# Fitting a nanobody to a prolyl isomerase

The target is a peptidyl-prolyl cis-trans isomerase from Myxococcota, or possibly one domain of it. Enzymes of this class help proteins fold by speeding rotation about the peptide bond preceding proline.

Target sequence: METVQPNAFVTVEYTLKDDEGELLDASDPTMGGAPIEYVHGYGMLVPGLELGLLGLRAGDTKEIEVSSEDGFGERDEELVMLVDREDFPAEVHVGDEFVAESSEGEEAVMHVLEVREDGVVVDANHPLAGERLHYSVTVKSIRAATQEEIEKAAADLNEAEEEVNPDPVPQELVTLGRKEPADKKDLN

The site is assembled from loops, strands and helices, and mixes hydrophobic side chains with many acidic ones. The binder is a nanobody with three recognition loops, CDR1, CDR2 and CDR3.

Starting sequence: QVQLQESGGGLVQAGGSLRLSCAASERTFSRYTMGWFRQAPGREREFLAQIDWFGGKTYYAESVKDRTTISRDNAKNTVYLEMNNLNADDTGIYFCAAAPYLAGFGARLYQYWGQGTQVTVSS

Co-folded model of the target and the binder:
């Protein structure tokens, strides 16, 4: 099997940068990484990366830009909310992460965007939502995937499709941002 | 919806070991890459270990690889972190995380996070 194509088992080395050229991740072991190993055609990679690898040969190097649509998705402005300052620790800084819990016990990670006198602006979007990703890839090896590898990839894809994720934070996960002083009739 | 719950934190003596568990919802575990991170106060989250869903390949930060083991038990939908020879610098909040893609290893590439479990190392 000479090219990256469906049912190829592919090994790829990479670096990942943002639009400012900041290194976000790399396959270099000193960064805690390793080459990515996957079966092509089963949605194992970020979609834009998997598409960009199609047709490459072992030894090929390519710069692959992944749009936000083909990456981690677009930002959802409804996931940016103001939460009462009193619901946060005394020290809260931009970039801090908090876990918010809904009345139903669901949890979501929030990032602090702004600290104001009347509250804290938080963001439940994926950190890379809306970002364009810049991969520099080198294909290290290509082989035909074994039947067992194909069957596992197909079975696992079916499970992932059942878990196709809605927005990661229901609007009620942060009930604190909806509370108002005593004169309002809150649903929770 | 992916839900992650860490357990096993608490007070540990210097030179001791920790063993953390992360329970995941059944629907997501078999298709997600799982990772462990930690965060000391005032610092960024630090990558510790990752285990891929495909083939179970493991990866470790160089700073901890000699004393750290990540493992998964698919029958229990649980990922584990074991770390030996603890010292005060290991104090922090330990997070389990999940990613639906093999996009890389950085914290920004993980989509779902547990709430974390506190580990405190005393002398």
């Amino acid at each position: 099997m000479e090219t990256v194509q469906p049912n190829a088992f592919v090994t790829v080395e990479y670096t990942l940068k943002d639009d400012e050229g900041e290194l976000l991740d790399a396959s270099d072991p000193t960064m805690g990484g390793a080459p990515i190993e996957y079966v092509h055609g089963y949605g194992m990679l970020v979609p834009g990366l998997e598409l960009g690898l199609l047709g490459l040969r072992a030894g090929d190097t390519k710069e692959i830009e992944v749009s936000s649509e083909d990456g981690f998705g677009e930002r959802d402005e409804e996931l940016v909310m103001l939460v009462d300052r009193e619901d946060f620790p005394a020290e809260v800084h931009v970039g801090d992460e908090f876990v918010a819990e809904s009345s139903e016990g669901e949890e979501a990670v929030m990032h602090v965007l702004e600290v104001r006198e009347d509250g804290v602006v938080v963001d439940a979007n994926h950190p890379l939502a809306g970002e364009r990703l810049h991969y520099s890839v080198t294909v290290k090896s290509i082989r035909a995937a074994t039947q067992e590898e194909i069957e596992k990839a197909a079975a696992d894809l079916n499970e992932a499709e059942e878990e196709v994720n809605p927005d990661p934070v229901p609007q009620e996960l942060v009930t604190l941002g909806r509370k108002e002083p005593a004169d309002k009739k809150d649903l929770n | 919806q992916v839900q992650l719950q860490e357990s096993g934190g608490g007070l540990v003596q210097a030179g001791g070991s920790l063993r953390l568990s992360c329970a995941a919802s059944e629907r997501t575990f078999s298709r997600y890459t799982m990772g462990w991170f930690r965060q000391a106060p005032g610092r960024e989250r630090e990558f510790l270990a990752q285990i891929d869903w495909f083939g179970g390949k493991t990866y470790y930060a160089e700073s901890v690889k000699d004393r750290t083991t990540i493992s998964r038990d698919n029958a229990k939908n649980t990922v584990y972190l074991e770390m030996n020879n603890l010292n005060a610098d290991d104090t922090g909040i330990y997070f389990c995380a999940a990613a639906p893609y093999l996009a890389g290893f950085g914290a920004r590439l993980y989509q779902y996070w547990g709430q974390g479990t506190q580990v405190t190392v005393s002398s």

Residues are numbered sequentially along each chain, without an antibody numbering scheme. All structures and binding outcomes here are computational estimates, and none has been measured. Each candidate is made from, and compared with, the best design so far, called the template. Substitutions are always in the binder.

## R31V

The starting design has no reliable pose, so the binder's R31 in CDR1 has no known partners. What happens when it becomes a small, uncharged valine?

Prediction: The candidate is expected to bind about as well as the template, which stays. Its pose is equally uncertain, leaving no contacts to interpret.

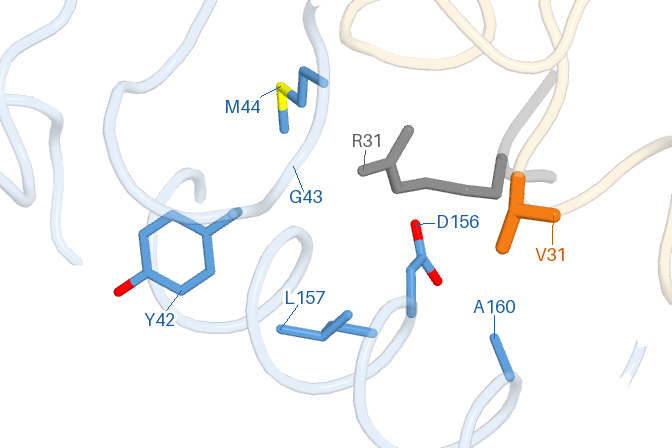
R31V with target G43, M44 and D156, showing the old side chain in gray, the new in orange and target residues in blue. Only one of the repeated predictions is pictured each time, with dashes for its possible hydrogen bonds; a bond that most other predictions lack is treated as absent in the text.

## L102M and Y112S

Neither CDR3 residue has assignable contacts yet. What follows from a more flexible methionine at 102 and a small serine at 112?

Prediction: A stronger binder is expected, and it becomes the template. M102 rests against target I36 and forms a backbone-to-backbone hydrogen bond with target M44, while S112 makes no lasting contact. CDR3 now has a defined seat, though either substitution could be responsible.

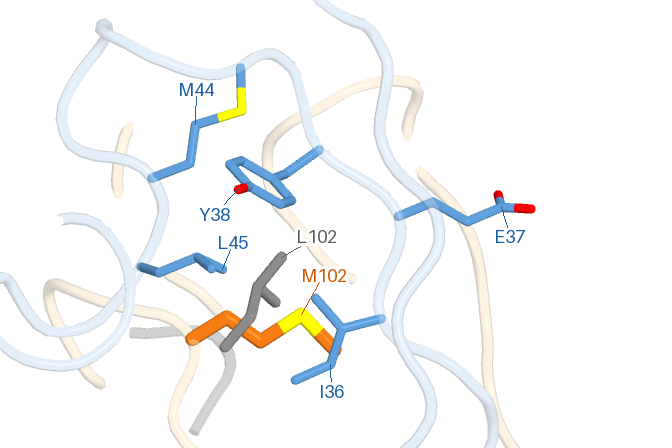
L102M with target I36, Y38 and M44.

## R31F

In this template, the binder's R31 just grazes target D156. How does an aromatic ring fare there?

Prediction: This candidate is expected to be a weaker binder and is dropped. Its pose is uncertain, but a rigid hydrophobic ring plausibly suits this acidic helix less than a flexible cation does.

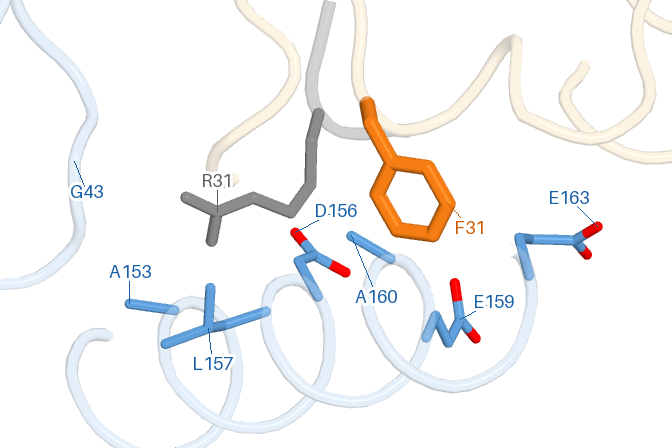
R31F with target D156, E159 and A160.

## R108L and Y110W

In CDR3, R108 forms a salt bridge with target E22 and lies against L24. Both R108 and Y110 hydrogen-bond through backbone to target H126. What if they become leucine and tryptophan?

Prediction: A much weaker binder is expected, with no reliable pose, so the template stays. Leucine cannot make the salt bridge and tryptophan needs more room, but the two effects cannot be separated.

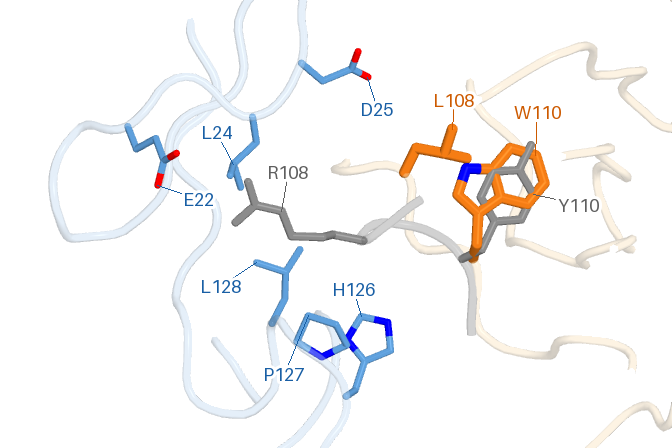
R108L and Y110W laid onto the earlier design's pose, with target E22, L24 and H126.

## W53K

The binder's W53, in CDR2, leans on target M44. What does exchanging its ring for a lysine do?

Prediction: Expected binding is about unchanged, and the template stays. K53 still touches M44 and hydrogen-bonds to the backbone of target G43, while the pose shifts and binder F105 leaves target G33. Lysine's carbon chain apparently covers for the ring.

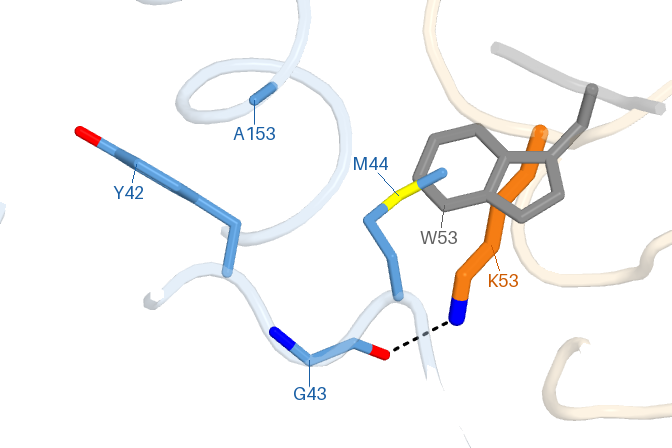
W53K with target G43 and M44.

## R31N and G55P

Binder R31 brushes target D156, and G55 in CDR2 brushes target K152. What comes of an asparagine and a backbone-stiffening proline?

Prediction: The candidate is expected to be neither a stronger nor a weaker binder and is set aside. In a shifted pose, N31 meets target A160 and P55 has no steady partner. Trading such marginal contacts seems to cost little.

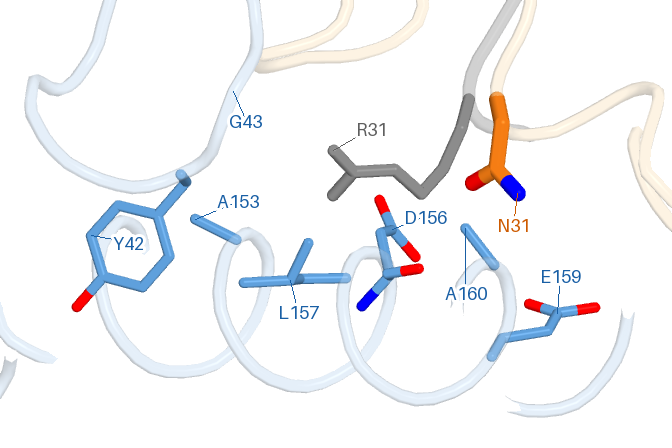
R31N with target D156, E159 and A160.

## R31H and F105L

Binder R31 lightly touches target D156. F105, in CDR3, covers target Y14, G33 and A34, with a backbone hydrogen bond to D25. How do histidine and leucine compare?

Prediction: The pair is expected to give a far weaker binder and is discarded. No dependable pose emerges. A ring at 31 may again be unwelcome, or leucine may cover too little surface.

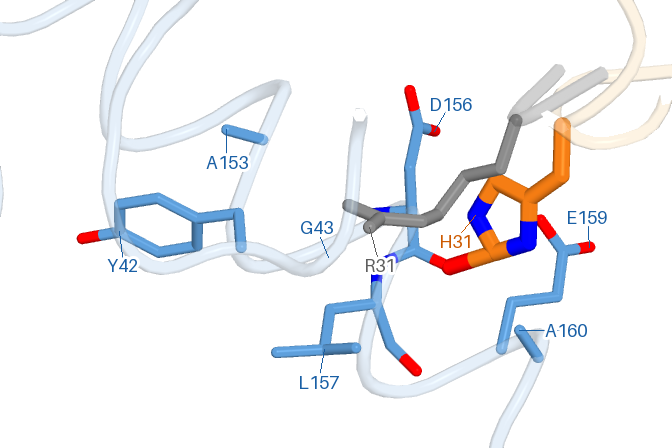
R31H with target A153, D156 and A160.

## M102L and Y110Q

Binder M102 contacts target I36 and the M44 backbone, while Y110 has its backbone hydrogen bond with target H126. What if leucine returns and glutamine replaces the tyrosine?

Prediction: Here a much weaker binder is expected, and the template stays. The pose becomes unreliable. This is another setback involving Y110, although the return to leucine could contribute.

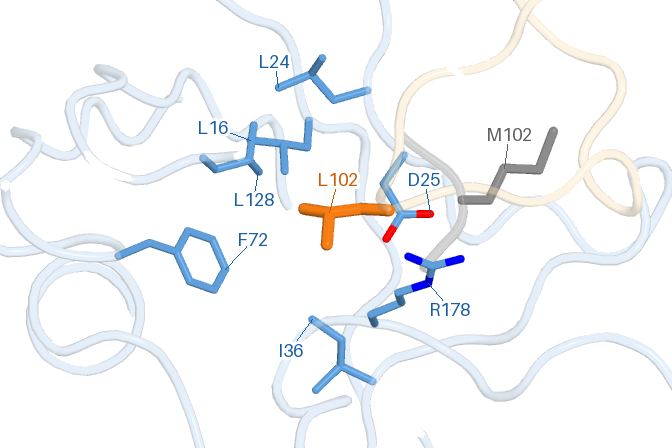
M102L with target L24, I36 and F72.

## Y59F and F105L

Binder Y59, in CDR2, skims target A34 and P35, while F105 covers Y14, G33 and A34 and bonds to D25. What happens when one loses its hydroxyl and the other its ring?

Prediction: Little change in binding is expected, so neither is kept. F59 rests on target A34, and L105 retains the D25 bond and meets G32. As the pose shifts, binder T28 gains contacts with target E159 and A160, but K57, A103 and L109 each lose one. Leucine at 105 is thus tolerable here, which casts some suspicion on R31H in the earlier pair.

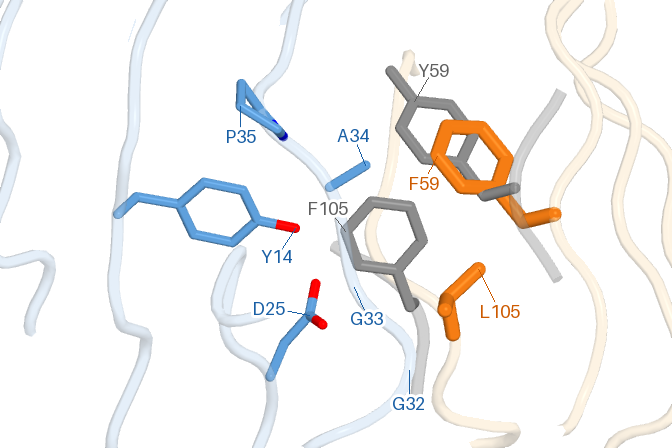
F105L and Y59F with target D25, G32 and A34.

## R108K

Binder R108 pairs with target E22, lies against L24 and bonds through backbone to H126. Does a different positive side chain matter?

Prediction: The candidate is expected to be a comparable binder, and the template stays. K108 keeps the H126 bond and touches target L128, while the shifted pose brings binder R31 against target L157. The E22 salt bridge is gone, suggesting that it is dispensable.

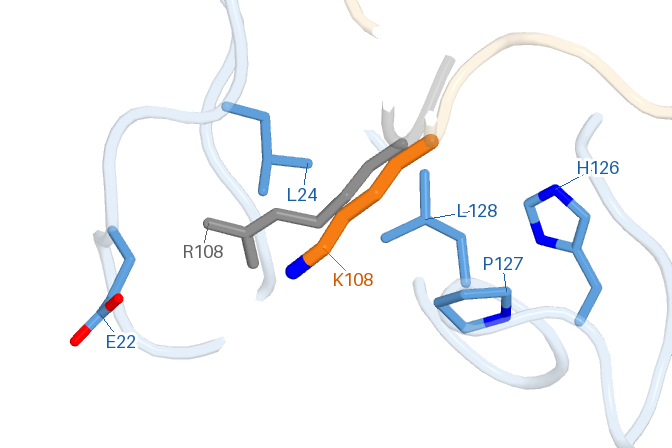
R108K with target E22, H126 and L128.

## F54Y and Y110W

In CDR2, F54 nestles among target V39, M44, E149 and A153. Binder Y110 bonds through backbone to target H126. What if both aromatics grow?

Prediction: The result is expected to be a far weaker binder and is not kept. Its pose is unresolved. An added hydroxyl might crowd the F54 niche, but Y110W has already accompanied a similar loss.

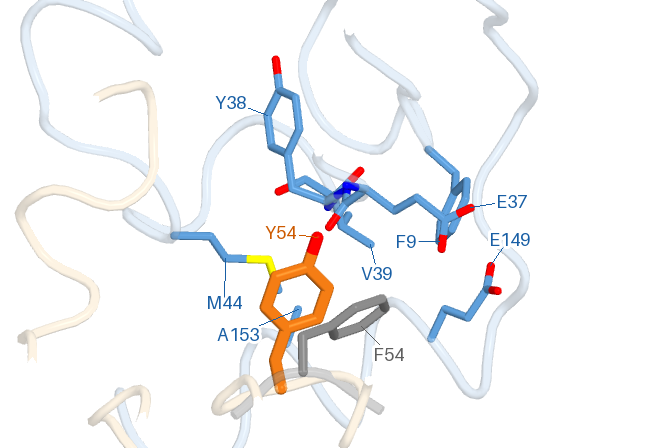
F54Y laid onto the earlier design's pose, with target V39, M44, E149 and A153.

## F105Q and Y110L

Binder F105 lies over target Y14, G33 and A34 and bonds to D25, and Y110 bonds to H126. How does CDR3 respond to losing both rings?

Prediction: A much weaker binder is expected, without a trustworthy pose, and the template stays. Polar glutamine may cover the patch poorly, though the simultaneous loss of Y110 prevents assigning blame.

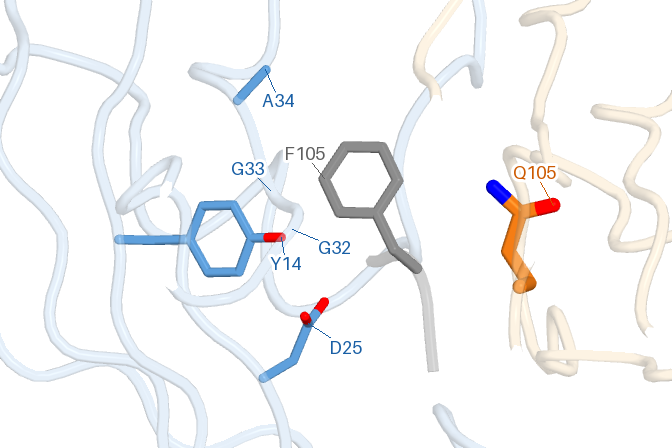
F105Q laid onto the earlier design's pose, with target Y14, G33 and A34.

## M102L and A103G

Binder M102 touches target I36 and bonds to the M44 backbone. Its neighbor A103 has a backbone hydrogen bond with target Y135. What does leucine followed by glycine do?

Prediction: This candidate is expected to be a far stronger binder and becomes the template. L102 keeps the backbone bond and fits against target I36, Y38 and M44, while G103 only brushes Y14, D25 and I36. In the shifted pose, binder G104 and R31 gain hydrogen bonds to target Y14 and G43 respectively, though F105 leaves A34. Glycine may free the loop to seat leucine more fully, but neither substitution is tested alone.

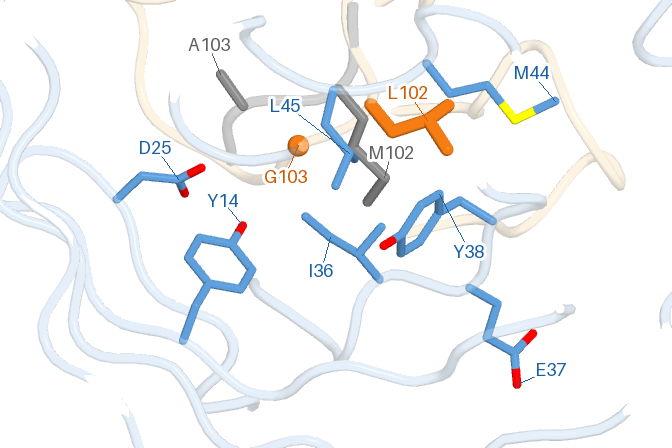
M102L and A103G with target Y14, I36, Y38 and M44.

## Y32F and Y110S

Binder Y32, in CDR1, has no steady target contact, and Y110 now only grazes target H126. What follows when they become phenylalanine and serine?

Prediction: The candidate is expected to be a far weaker binder and is dropped. It has no reliable pose, and such sparse contacts do not explain the loss. Y110 may help support the shape of CDR3, although Y32F could also matter.

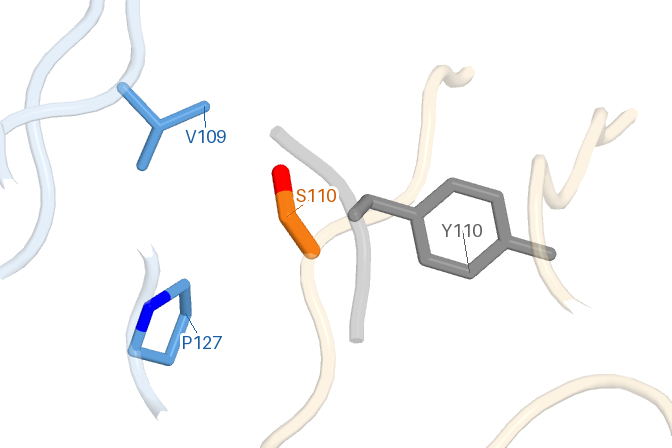
Y110S with target V109 and P127.

## L102Y and Y110W

Binder L102 sits against target I36, Y38 and M44 and bonds to the M44 backbone, while Y110 skims H126. What do larger side chains bring?

Prediction: Again a much weaker binder is expected, so the template stays. No pose is dependable. Tyrosine may overfill the leucine's space, but every candidate with Y110W has fared this poorly.

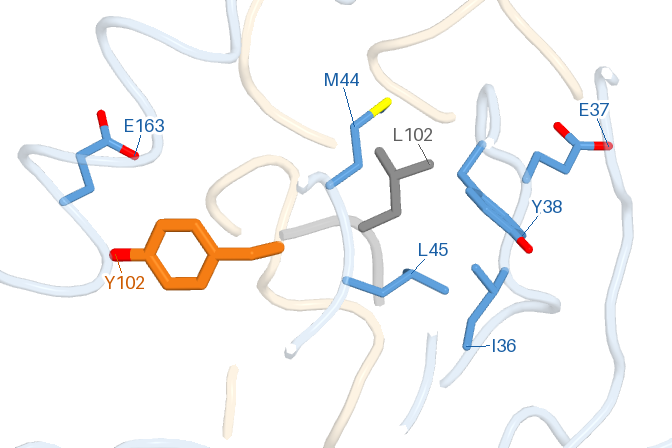
L102Y with target I36, Y38 and M44.

## A99I

Binder A99, near the start of CDR3, has no lasting contact with the target. What does a bulkier, branched isoleucine change?

Prediction: This single substitution is expected to make a stronger binder, which becomes the template. I99 reaches target F72, and that hydrophobic contact is a plausible cause. The pose also shifts, giving up binder R31's bond to target G43, R45's salt bridge with E97 and R108's contact with L128.

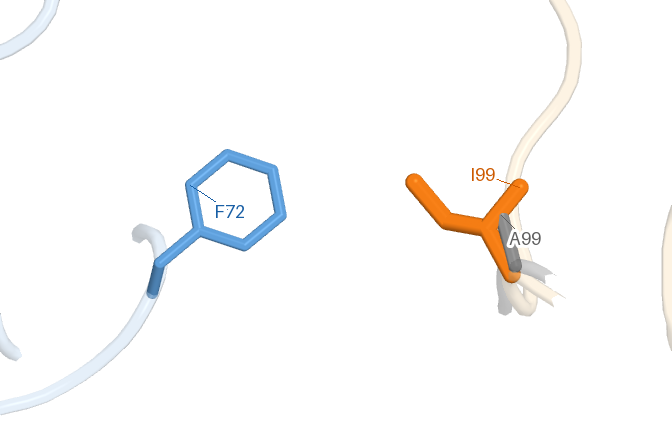
A99I with target F72.

## W53K and Y59N

In CDR2, W53 leans on target M44 and Y59 on target A34. How do two polar replacements fare on this template?

Prediction: A stronger binder is expected, and both substitutions are carried forward. K53 lightly touches target G43, M44, K152 and D156, while N59 stays on A34. As the pose shifts, binder S30 moves its hydrogen bond from target D156 to E159, T28 meets E163, and R31 trades bonds to Y42 and A153 for contact with A160. Lysine may suit the acidic surroundings, but W53K alone made no difference earlier, so the gain may depend on Y59N or the changed template.

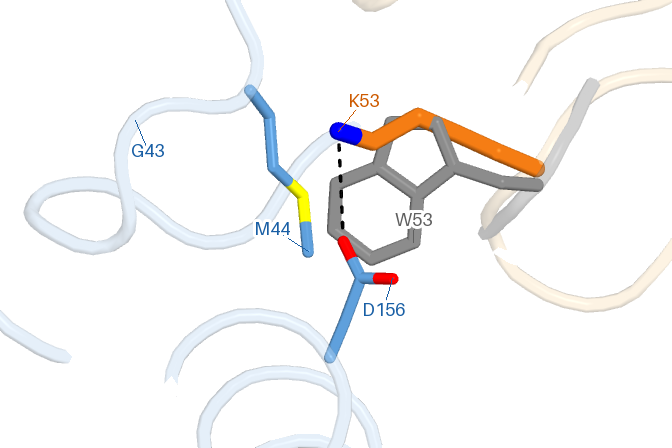
W53K with target G43, M44 and D156.

## The resulting design

That candidate is the best overall. It carries W53K, Y59N, A99I, A103G and Y112S, with leucine restored at 102. It is expected to be a far stronger binder than the start, and its interface is predicted with confidence.

Final sequence: QVQLQESGGGLVQAGGSLRLSCAASERTFSRYTMGWFRQAPGREREFLAQIDKFGGKTNYAESVKDRTTISRDNAKNTVYLEMNNLNADDTGIYFCAAIPYLGGFGARLYQSWGQGTQVTVSS

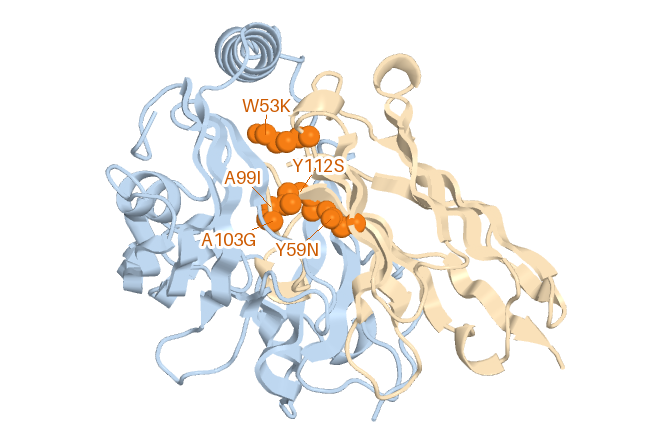
The whole final complex, with the target pale blue, the binder pale orange and side chains that differ from the start as orange spheres.

## What this target wants

The predictions favor an interface led by a hydrophobic CDR3. Binder Y101 covers target L45, V46, P47 and F72. L102 fits against target I36, Y38, M44 and L45 and bonds to the M44 backbone, while L109 gathers target L16, L24, F72 and L128. Isoleucine is favored over alanine at 99, although its F72 contact does not persist in the final model.

They also favor glycine at 103 alongside L102, leading into a stretch where binder G104, F105 and G106 all make backbone hydrogen bonds to target D25. Position 105 takes a hydrophobic side chain, and 108 accepts arginine or lysine.

In CDR2, the modelled anchor is F54, set among target Y38, V39, M44 and the helix bearing A153. Polar residues suit the rim, with K53 and N59 favored together. Binder K57 and R45 form salt bridges with target E37 and E97 respectively, and S30 bonds to E159.

The predictions argue against rings at 31 and, less conclusively, tyrosine at 54 or 102 and glutamine at 105. Above all, they favor keeping Y110: although it is only ever changed alongside another residue, every candidate lacking it is expected to be a far weaker binder.